Q: The target is an archaeal SCP2 domain-containing protein: MSNIKQILEEKVAEFNSRIKDEPKYSGVIEGKERSICISVSNGDNYVSNLKDMQLEEFKESEDTSKDLVVTATSDVLIALINKEMSPIKAYMTGELKVKASLTDMLLLKKLF

The starting design is an 80-residue minibinder: SEERPATAWTIATMRVSLPDVKAKLRRLQAKPNKSPDEEESIRAAKKLIQIIKRDLRRGLPPIVSEGEDTRNVMQGLWGP

Predicted structure:
Amino acid sequence: MSNIKQILEEKVAEFNSRIKDEPKYSGVIEGKERSICISVSNGDNYVSNLKDMQLEEFKESEDTSKDLVVTATSDVLIALINKEMSPIKAYMTGELKVKASLTDMLLLKKLF
Amino acid sequence: SEERPATAWTIATMRVSLPDVKAKLRRLQAKPNKSPDEEESIRAAKKLIQIIKRDLRRGLPPIVSEGEDTRNVMQGLWGP
């Protein structure tokens, strides 16, 4: 079922709520700006920005030139988000591709 | 080849993440009868801690991880 957009919206809400309720994170991550692309290899690309300690709603885009790019099929992304598939296993098999800095990988861990 | 200077958010992200990685390492090291994947996660977590500490000391981020560093970061964060 193609509900990856709704799942991404749910993760945005979780992240935005959590970051506000965690004084340790909100006080030290203030001012962070990073662009994010979730590239669904069998579907559309979704982009968002982290700005002012908030993650924007993901929007469809053809521009994948972002700071953090995660590439997988929708089924793989859903399985990763639902913790039904190991991210390191998916990475090692080529089912998951990641273009990221260290700080982006830490952000990705918080989001997924 | 152009390096970007460390930003406050880069340093802050590493500072809040370091205790979590250390806690995971401690739990793995204390576990009896570790699997090979858990042993790899221990090695990866140690390397990740070294990377974070080095970057915090320098104040200059290696903003892009490549090759072996990416595998170690993935294993350290998402390994067992």

Where does it sit?

A: Its first helix lies against target residues including Lys32, Arg34, Thr103 and Leu106. Its third helix covers a largely hydrophobic target patch around Ile88, Tyr91, Met92, Leu102 and Met105. None of these binders has been made or assayed, so all structures and outcomes are predictions.

Q: The first trial makes W9N and W78D. Binder Trp9 touches target Lys32, Arg34 and Thr103, and binder Trp78 touches target Pro87, Leu108 and Lys109. Should this variant bind worse than the start?

A: Yes, it is predicted to bind far worse, so the start remains the current lead. No reliable pose emerges. Small polar side chains probably cannot replace the broad packing of the tryptophans, though the two effects cannot be separated.

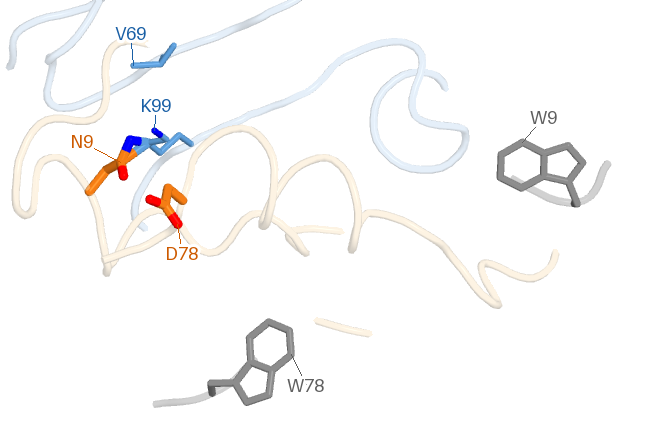
W9N and W78D with the old binder overlaid on the new pose, old side chains gray, new ones orange, and target Val69 and Lys99 blue. In every panel, a dashed line is a polar contact in that particular model; the text counts only contacts that most of the models share.

Q: In the binder's strands, Arg4 has no steady contact and Val64 grazes target Ser101. Are R4Q and V64L likely to harm binding?

A: No, they are predicted to help, and both enter the current lead. Leu64 rests against target Ser101 and Leu102, and binder Trp9 picks up target Val28. Gln4 makes no lasting contact, so leucine's longer reach is the likelier explanation, although it is not isolated.

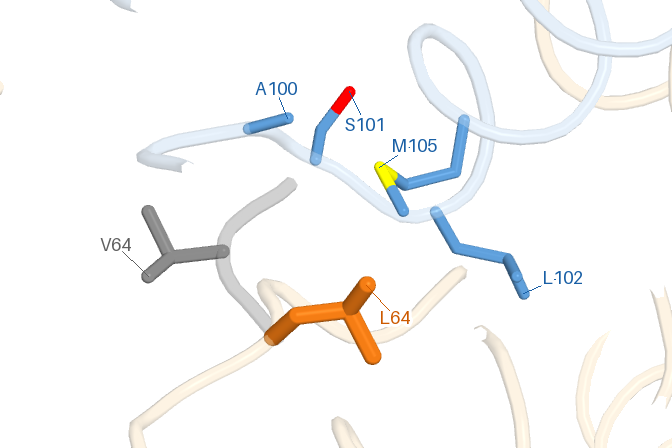
V64L beside target Ala100, Ser101, Leu102 and Met105.

Q: In the binder's third helix, Arg71 touches target Met92, while Leu77 contacts target Met105, Leu106 and Lys109, with a backbone hydrogen bond to that lysine. Would R71M with L77P be a step backward?

A: Yes, predicted binding worsens sharply, and the binder cannot be placed with confidence. Proline may distort the helix while removing leucine's packing, but R71M could contribute.

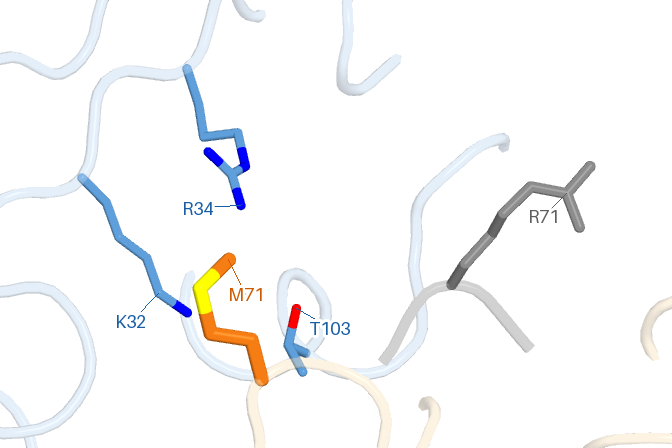
R71M, with the old binder overlaid on the new pose, near target Lys32, Arg34 and Thr103.

Q: Val16, in the binder's first helix, touches target Lys24 and Tyr25, while Pro61, in its second strand, has no steady partner. Does V16E with P61V gain or lose affinity?

A: It gains a great deal of predicted affinity, and both substitutions carry into the current lead. Val61 meets target Thr103, while Glu16 only brushes target Lys110. Binder Glu2 gains a salt bridge to target Lys99, and binder Met14 reaches Thr103. Contacts with target Val28 disappear, as does binder Thr10's hydrogen bond to Thr103. Valine may suit the strand better than proline, and glutamate the nearby positive charge, but neither earns sole credit.

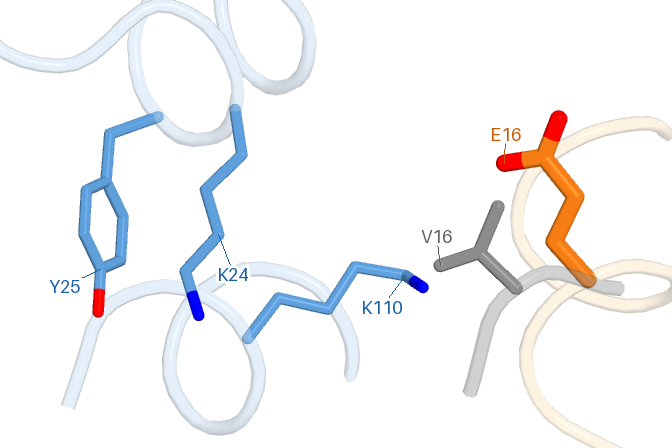
V16E with target Lys24, Tyr25 and Lys110.

Q: Binder Glu2 now holds that salt bridge, and Trp78 lies against target Leu108, Lys109 and Phe112. Should E2Q with W78Q bind worse than the current lead?

A: Yes, far worse in the prediction, with no dependable pose. One glutamine removes a charge and the other a large aromatic surface, and either loss could be responsible.

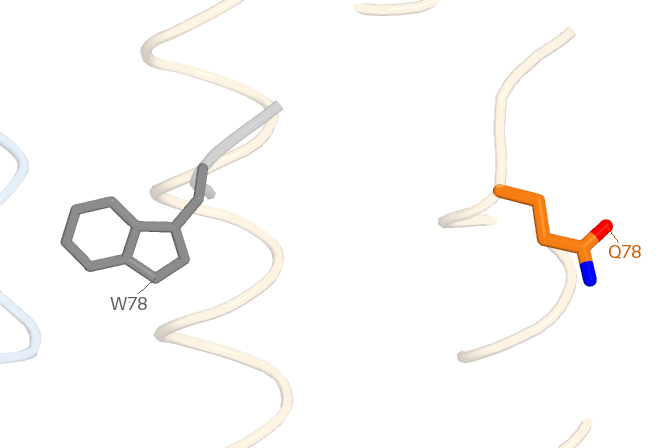
W78Q, with the old binder overlaid on the new pose and no target residue close enough to draw.

Q: Binder Thr10 touches target Thr103, and Ile63, in the binder's second strand, rests on target Lys99 and Ser101. Are T10D and I63E likely to be harmful?

A: Yes, they are predicted to be very harmful. Neither new residue keeps a partner, the pose shifts, and binder Glu2, Met14 and Val61 lose their contacts. Carboxylates are costly to take out of water, which may make them poor replacements here.

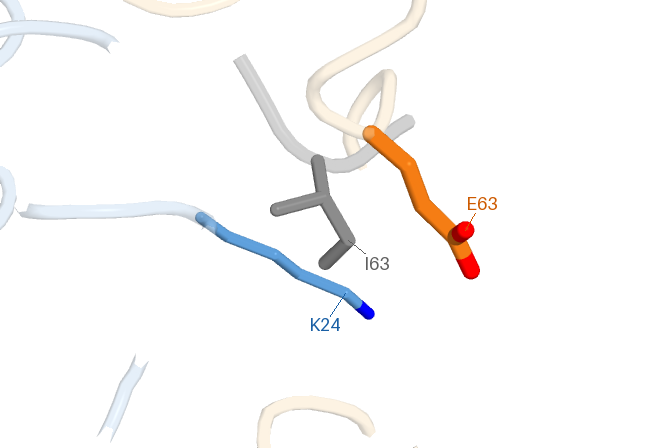
I63E, with the old binder overlaid on the new pose, near target Lys24.

Q: Binder loop residue Glu66 skims target Tyr91, while binder Met74 presses against target Tyr91 and Met105. Would E66W with M74R set the binder back?

A: Yes, modelled binding falls steeply and the placement becomes uncertain. Arginine would bring charge into a hydrophobic patch, a plausible cause, though the bulky tryptophan may also interfere.

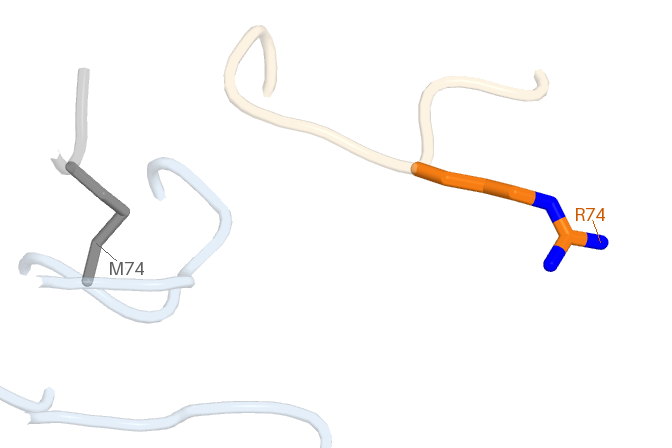
M74R, with the old binder overlaid on the new pose and no target residue within drawing range.

Q: Ile51, in the binder's second helix, grazes target Leu102. Binder Leu64 touches target Leu102 and Met105 and shares a backbone hydrogen bond with target Ala100. Does I51V with L64F gain or lose affinity?

A: It loses a great deal of predicted affinity. Val51 has no lasting contact, and Phe64 keeps Leu102 but loses Met105 and the hydrogen bond. The Glu2 salt bridge goes too. A rigid ring may fit poorly where leucine lets the backbones pair, although I51V is not ruled out.

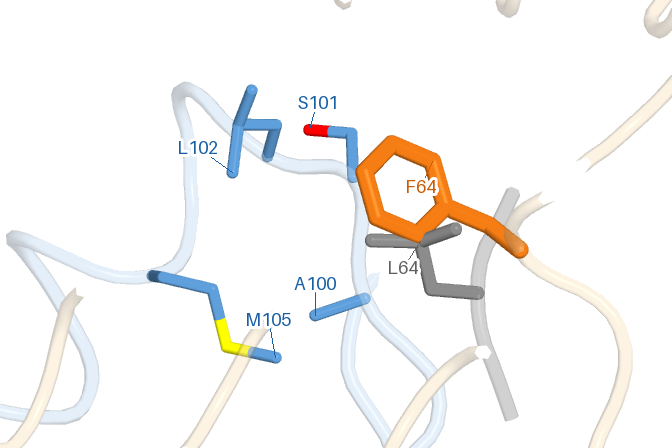
L64F beside target Ala100, Ser101, Leu102 and Met105.

Q: Binder Ser17 sits against target Leu106, and binder loop residue Ser65 against target Lys99. Should S17W with S65M bind worse than the current lead?

A: Yes, it is expected to bind far worse, and no trustworthy pose is found. One or both positions may lack room for a larger side chain.

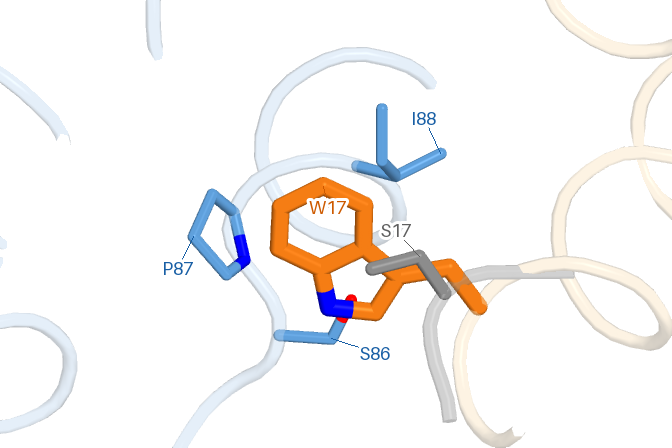
S17W, with the old binder overlaid on the new pose, near target Ser86, Pro87 and Ile88.

Q: Binder Trp9 now touches target Lys32, Arg34 and Leu107, and Ile63 still meets target Lys99 and Ser101. Are W9Y and I63D likely to hurt?

A: Yes, the predicted harm is large. Tyr9 lies against target Val28 and Ile29 instead, and Asp63 only brushes target Ala100. Binder Pro62 loses its packing and backbone hydrogen bond with target Leu102, and Glu2 its salt bridge. Gains elsewhere, including a salt bridge from binder Glu16 to target Lys110, do not compensate. Aspartate suits strands poorly and may loosen the pairing, though W9Y could matter too.

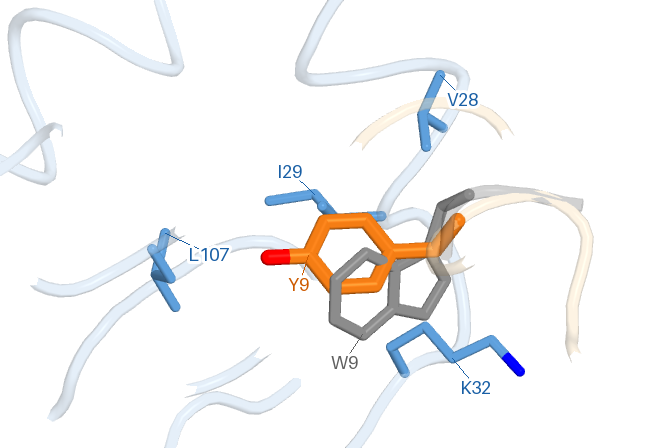
W9Y, with the old binder overlaid on the new pose, near target Val28, Ile29, Lys32 and Leu107.

Q: I63Q replaces that same isoleucine, and V73M a third-helix valine touching target Leu102 and Met105. Would the pair be a step backward?

A: Yes, a large one in the prediction, leaving no convincing pose. Glutamine may lose isoleucine's hydrophobic packing, or methionine may crowd a space that suits valine.

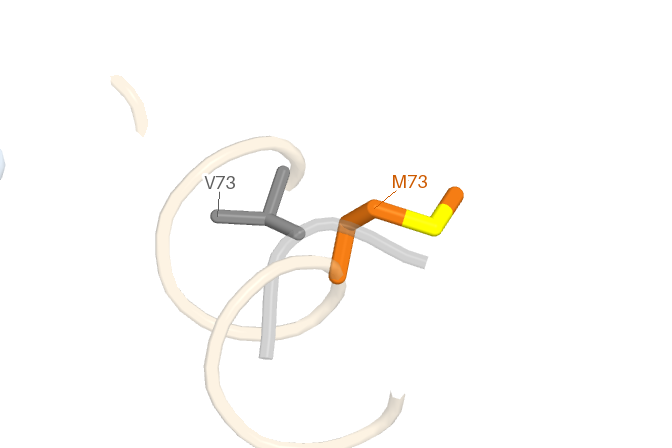
V73M, with the old binder overlaid on the new pose and no target residue near enough to show.

Q: Binder Gln75 rests on target Ile88 and Met92. Does Q75W, together with I63D beside target Lys99 and Ser101, gain or lose affinity?

A: Computed affinity drops sharply. Trp75 keeps the same partners, but Asp63 merely skims target Lys99 and Ala100. Binder Trp9 trades target Arg34 for Ile29, binder Ile52 leaves target Leu106, and the Glu16 salt bridge again replaces Glu2's. Losing Ile63 is the likelier cause, given the other variants there, but it is not isolated.

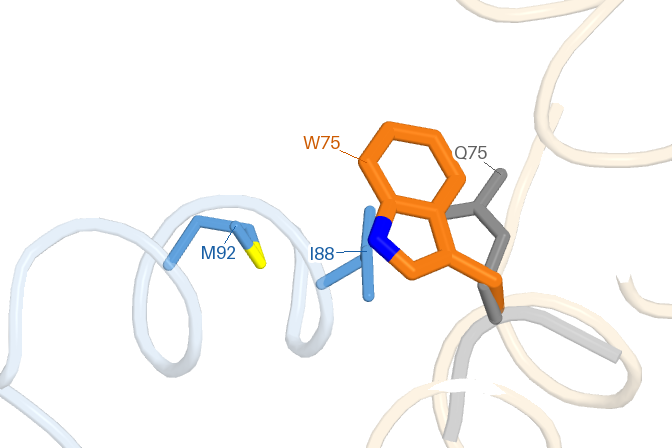
Q75W beside target Ile88 and Met92.

Q: Binder Thr10 contacts target Thr103, and Leu64 covers target Leu102 and Met105. Should T10V with L64G bind worse than the current lead?

A: Yes, far worse as modelled, and the pose is unresolved. Valine is close to threonine in size, so suspicion falls more on glycine, which removes leucine's packing and makes a strand more flexible.

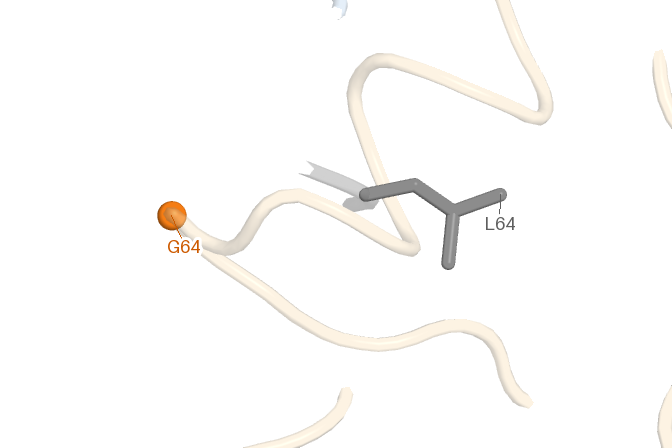
L64G, with the old binder overlaid on the new pose and no target residue close enough to draw.

Q: Binder Ile51 and Leu64 both face target Leu102, the isoleucine only lightly. Are I51K and L64E likely to be harmful?

A: Yes, severely so in the prediction, which yields no reliable placement. Charged side chains probably suit this hydrophobic surface poorly.

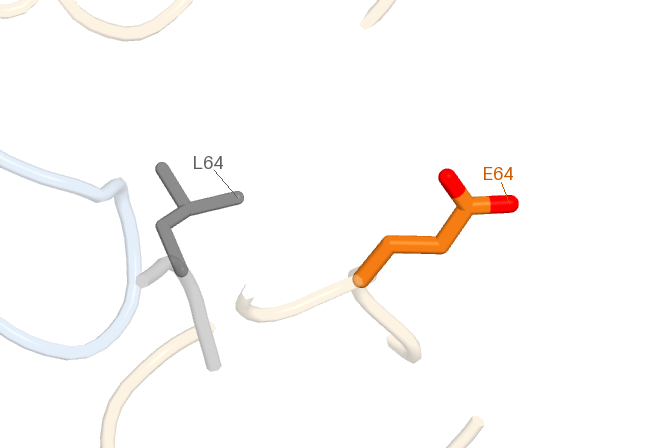
L64E, with the old binder overlaid on the new pose and no target residue within drawing range.

Q: Asp55, in the binder's second helix, brushes target Leu102, and binder loop residue Gly67 brushes target Tyr91. Would D55H with G67Y be a setback?

A: Yes, predicted binding worsens greatly. Neither new residue holds a target contact, and binder Glu2, Ile52 and Val61 lose theirs. The faint original contacts do not explain so large a drop, though the loop may need glycine's flexibility.

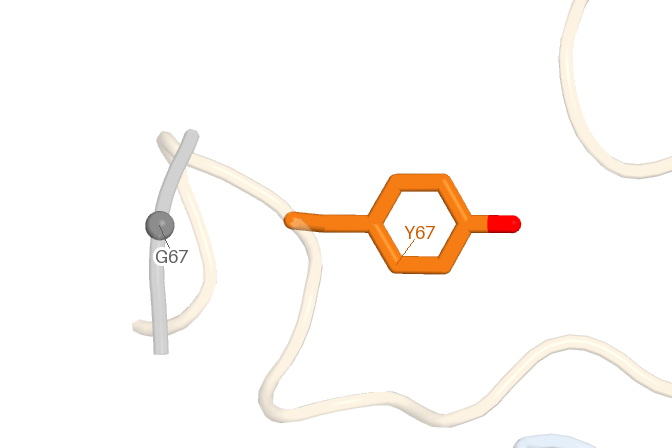
G67Y, with the old binder overlaid on the new pose and no target residue near enough to show.

Q: With binder Ile63 on target Lys99 and Ser101, and binder Met74 on target Tyr91 and Met105, does I63Q plus M74Y gain or lose affinity?

A: It is predicted to lose heavily, with no credible pose. Tyrosine may not fit where flexible methionine does, but I63Q also fares badly alongside V73M and could account for the loss.

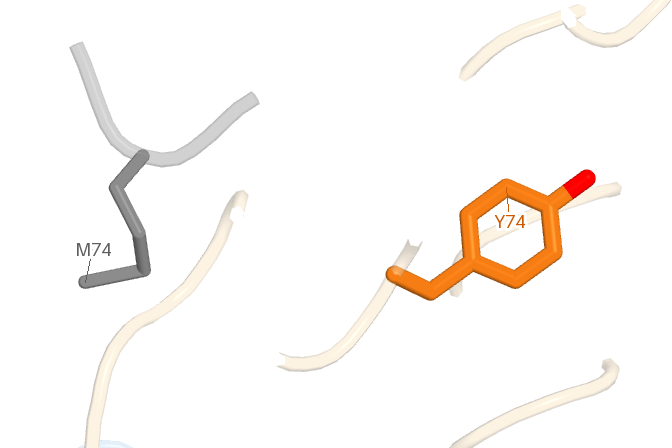
M74Y, with the old binder overlaid on the new pose and no target residue close enough to draw.

Q: I51W replaces the isoleucine grazing target Leu102, and L64E the leucine on target Leu102 and Met105. Should this variant bind worse than the current lead?

A: Yes, it is expected to bind far worse, and its position is uncertain. L64E fares badly with either lysine or tryptophan at position 51, which points toward the glutamate without proving it.

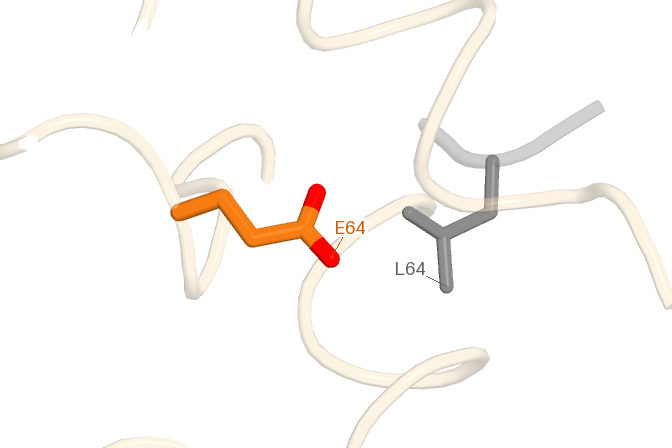
L64E, with the old binder overlaid on the new pose and no target residue within drawing range.

Q: Binder Thr13 touches target Thr103, Leu106 and Leu107, while Glu39, in the binder's second helix, has no regular partner. Are T13L and E39R likely to harm binding?

A: Yes, they are predicted to do harm. Leu13 keeps those partners and adds target Lys110, while Arg39 finds none. Some packing is gained elsewhere, but Glu2's salt bridge and binder Ile52's contact with target Leu106 are lost. The larger leucine may nudge the interface, or the added positive charge may disfavor this lysine-rich site.

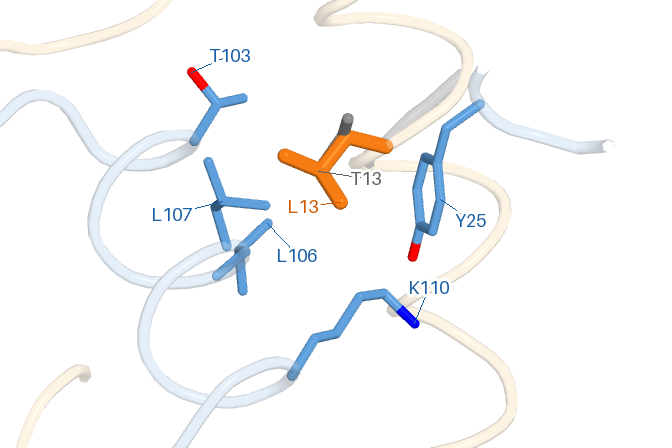
T13L, with the old binder overlaid on the new pose, near target Tyr25, Thr103, Leu106, Leu107 and Lys110.

Q: Which design ranks best overall?

A: The one carrying R4Q, V16E, P61V and V64L, predicted to bind far better than the start, with a confidently modelled interface: SEEQPATAWTIATMRESLPDVKAKLRRLQAKPNKSPDEEESIRAAKKLIQIIKRDLRRGLVPILSEGEDTRNVMQGLWGP

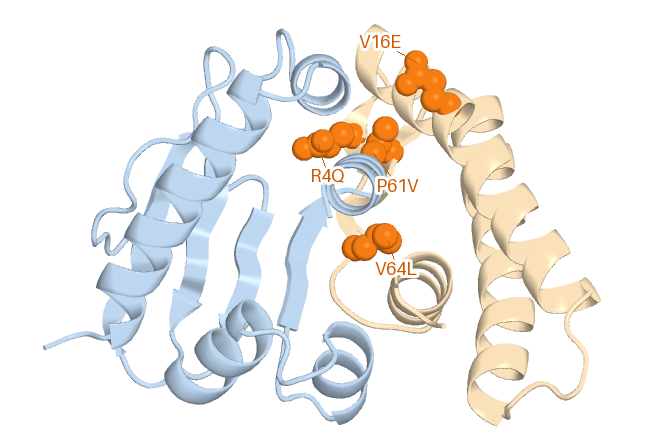
The whole final complex, with the target pale blue, the binder pale orange, and side chains that differ from the start as orange spheres.

Q: What does this target want from a binder?

A: The predictions favor a binder strand whose Pro62 and Leu64 pair backbones with target Leu102 and Ala100, with aliphatic side chains at Val61, Ile63 and Leu64. In the binder's third helix, they favor hydrophobic Val73, Met74 and Leu77 around target Met105, and aromatic Trp78 against target Leu108, Lys109 and Phe112. In its first helix, they favor a broad Trp9 and compact Thr10, Thr13 and Ser17. Acidic binder residues Glu2 and Asp20 complement target Lys99 and Lys110.

The predictions disfavor polar or acidic replacements for Ile63 and Trp78, charge at binder positions 64 and 74, glycine or phenylalanine at 64, proline at 77, and bulk at 17 or 67. Because the substitutions come in pairs, each single-position preference remains an inference.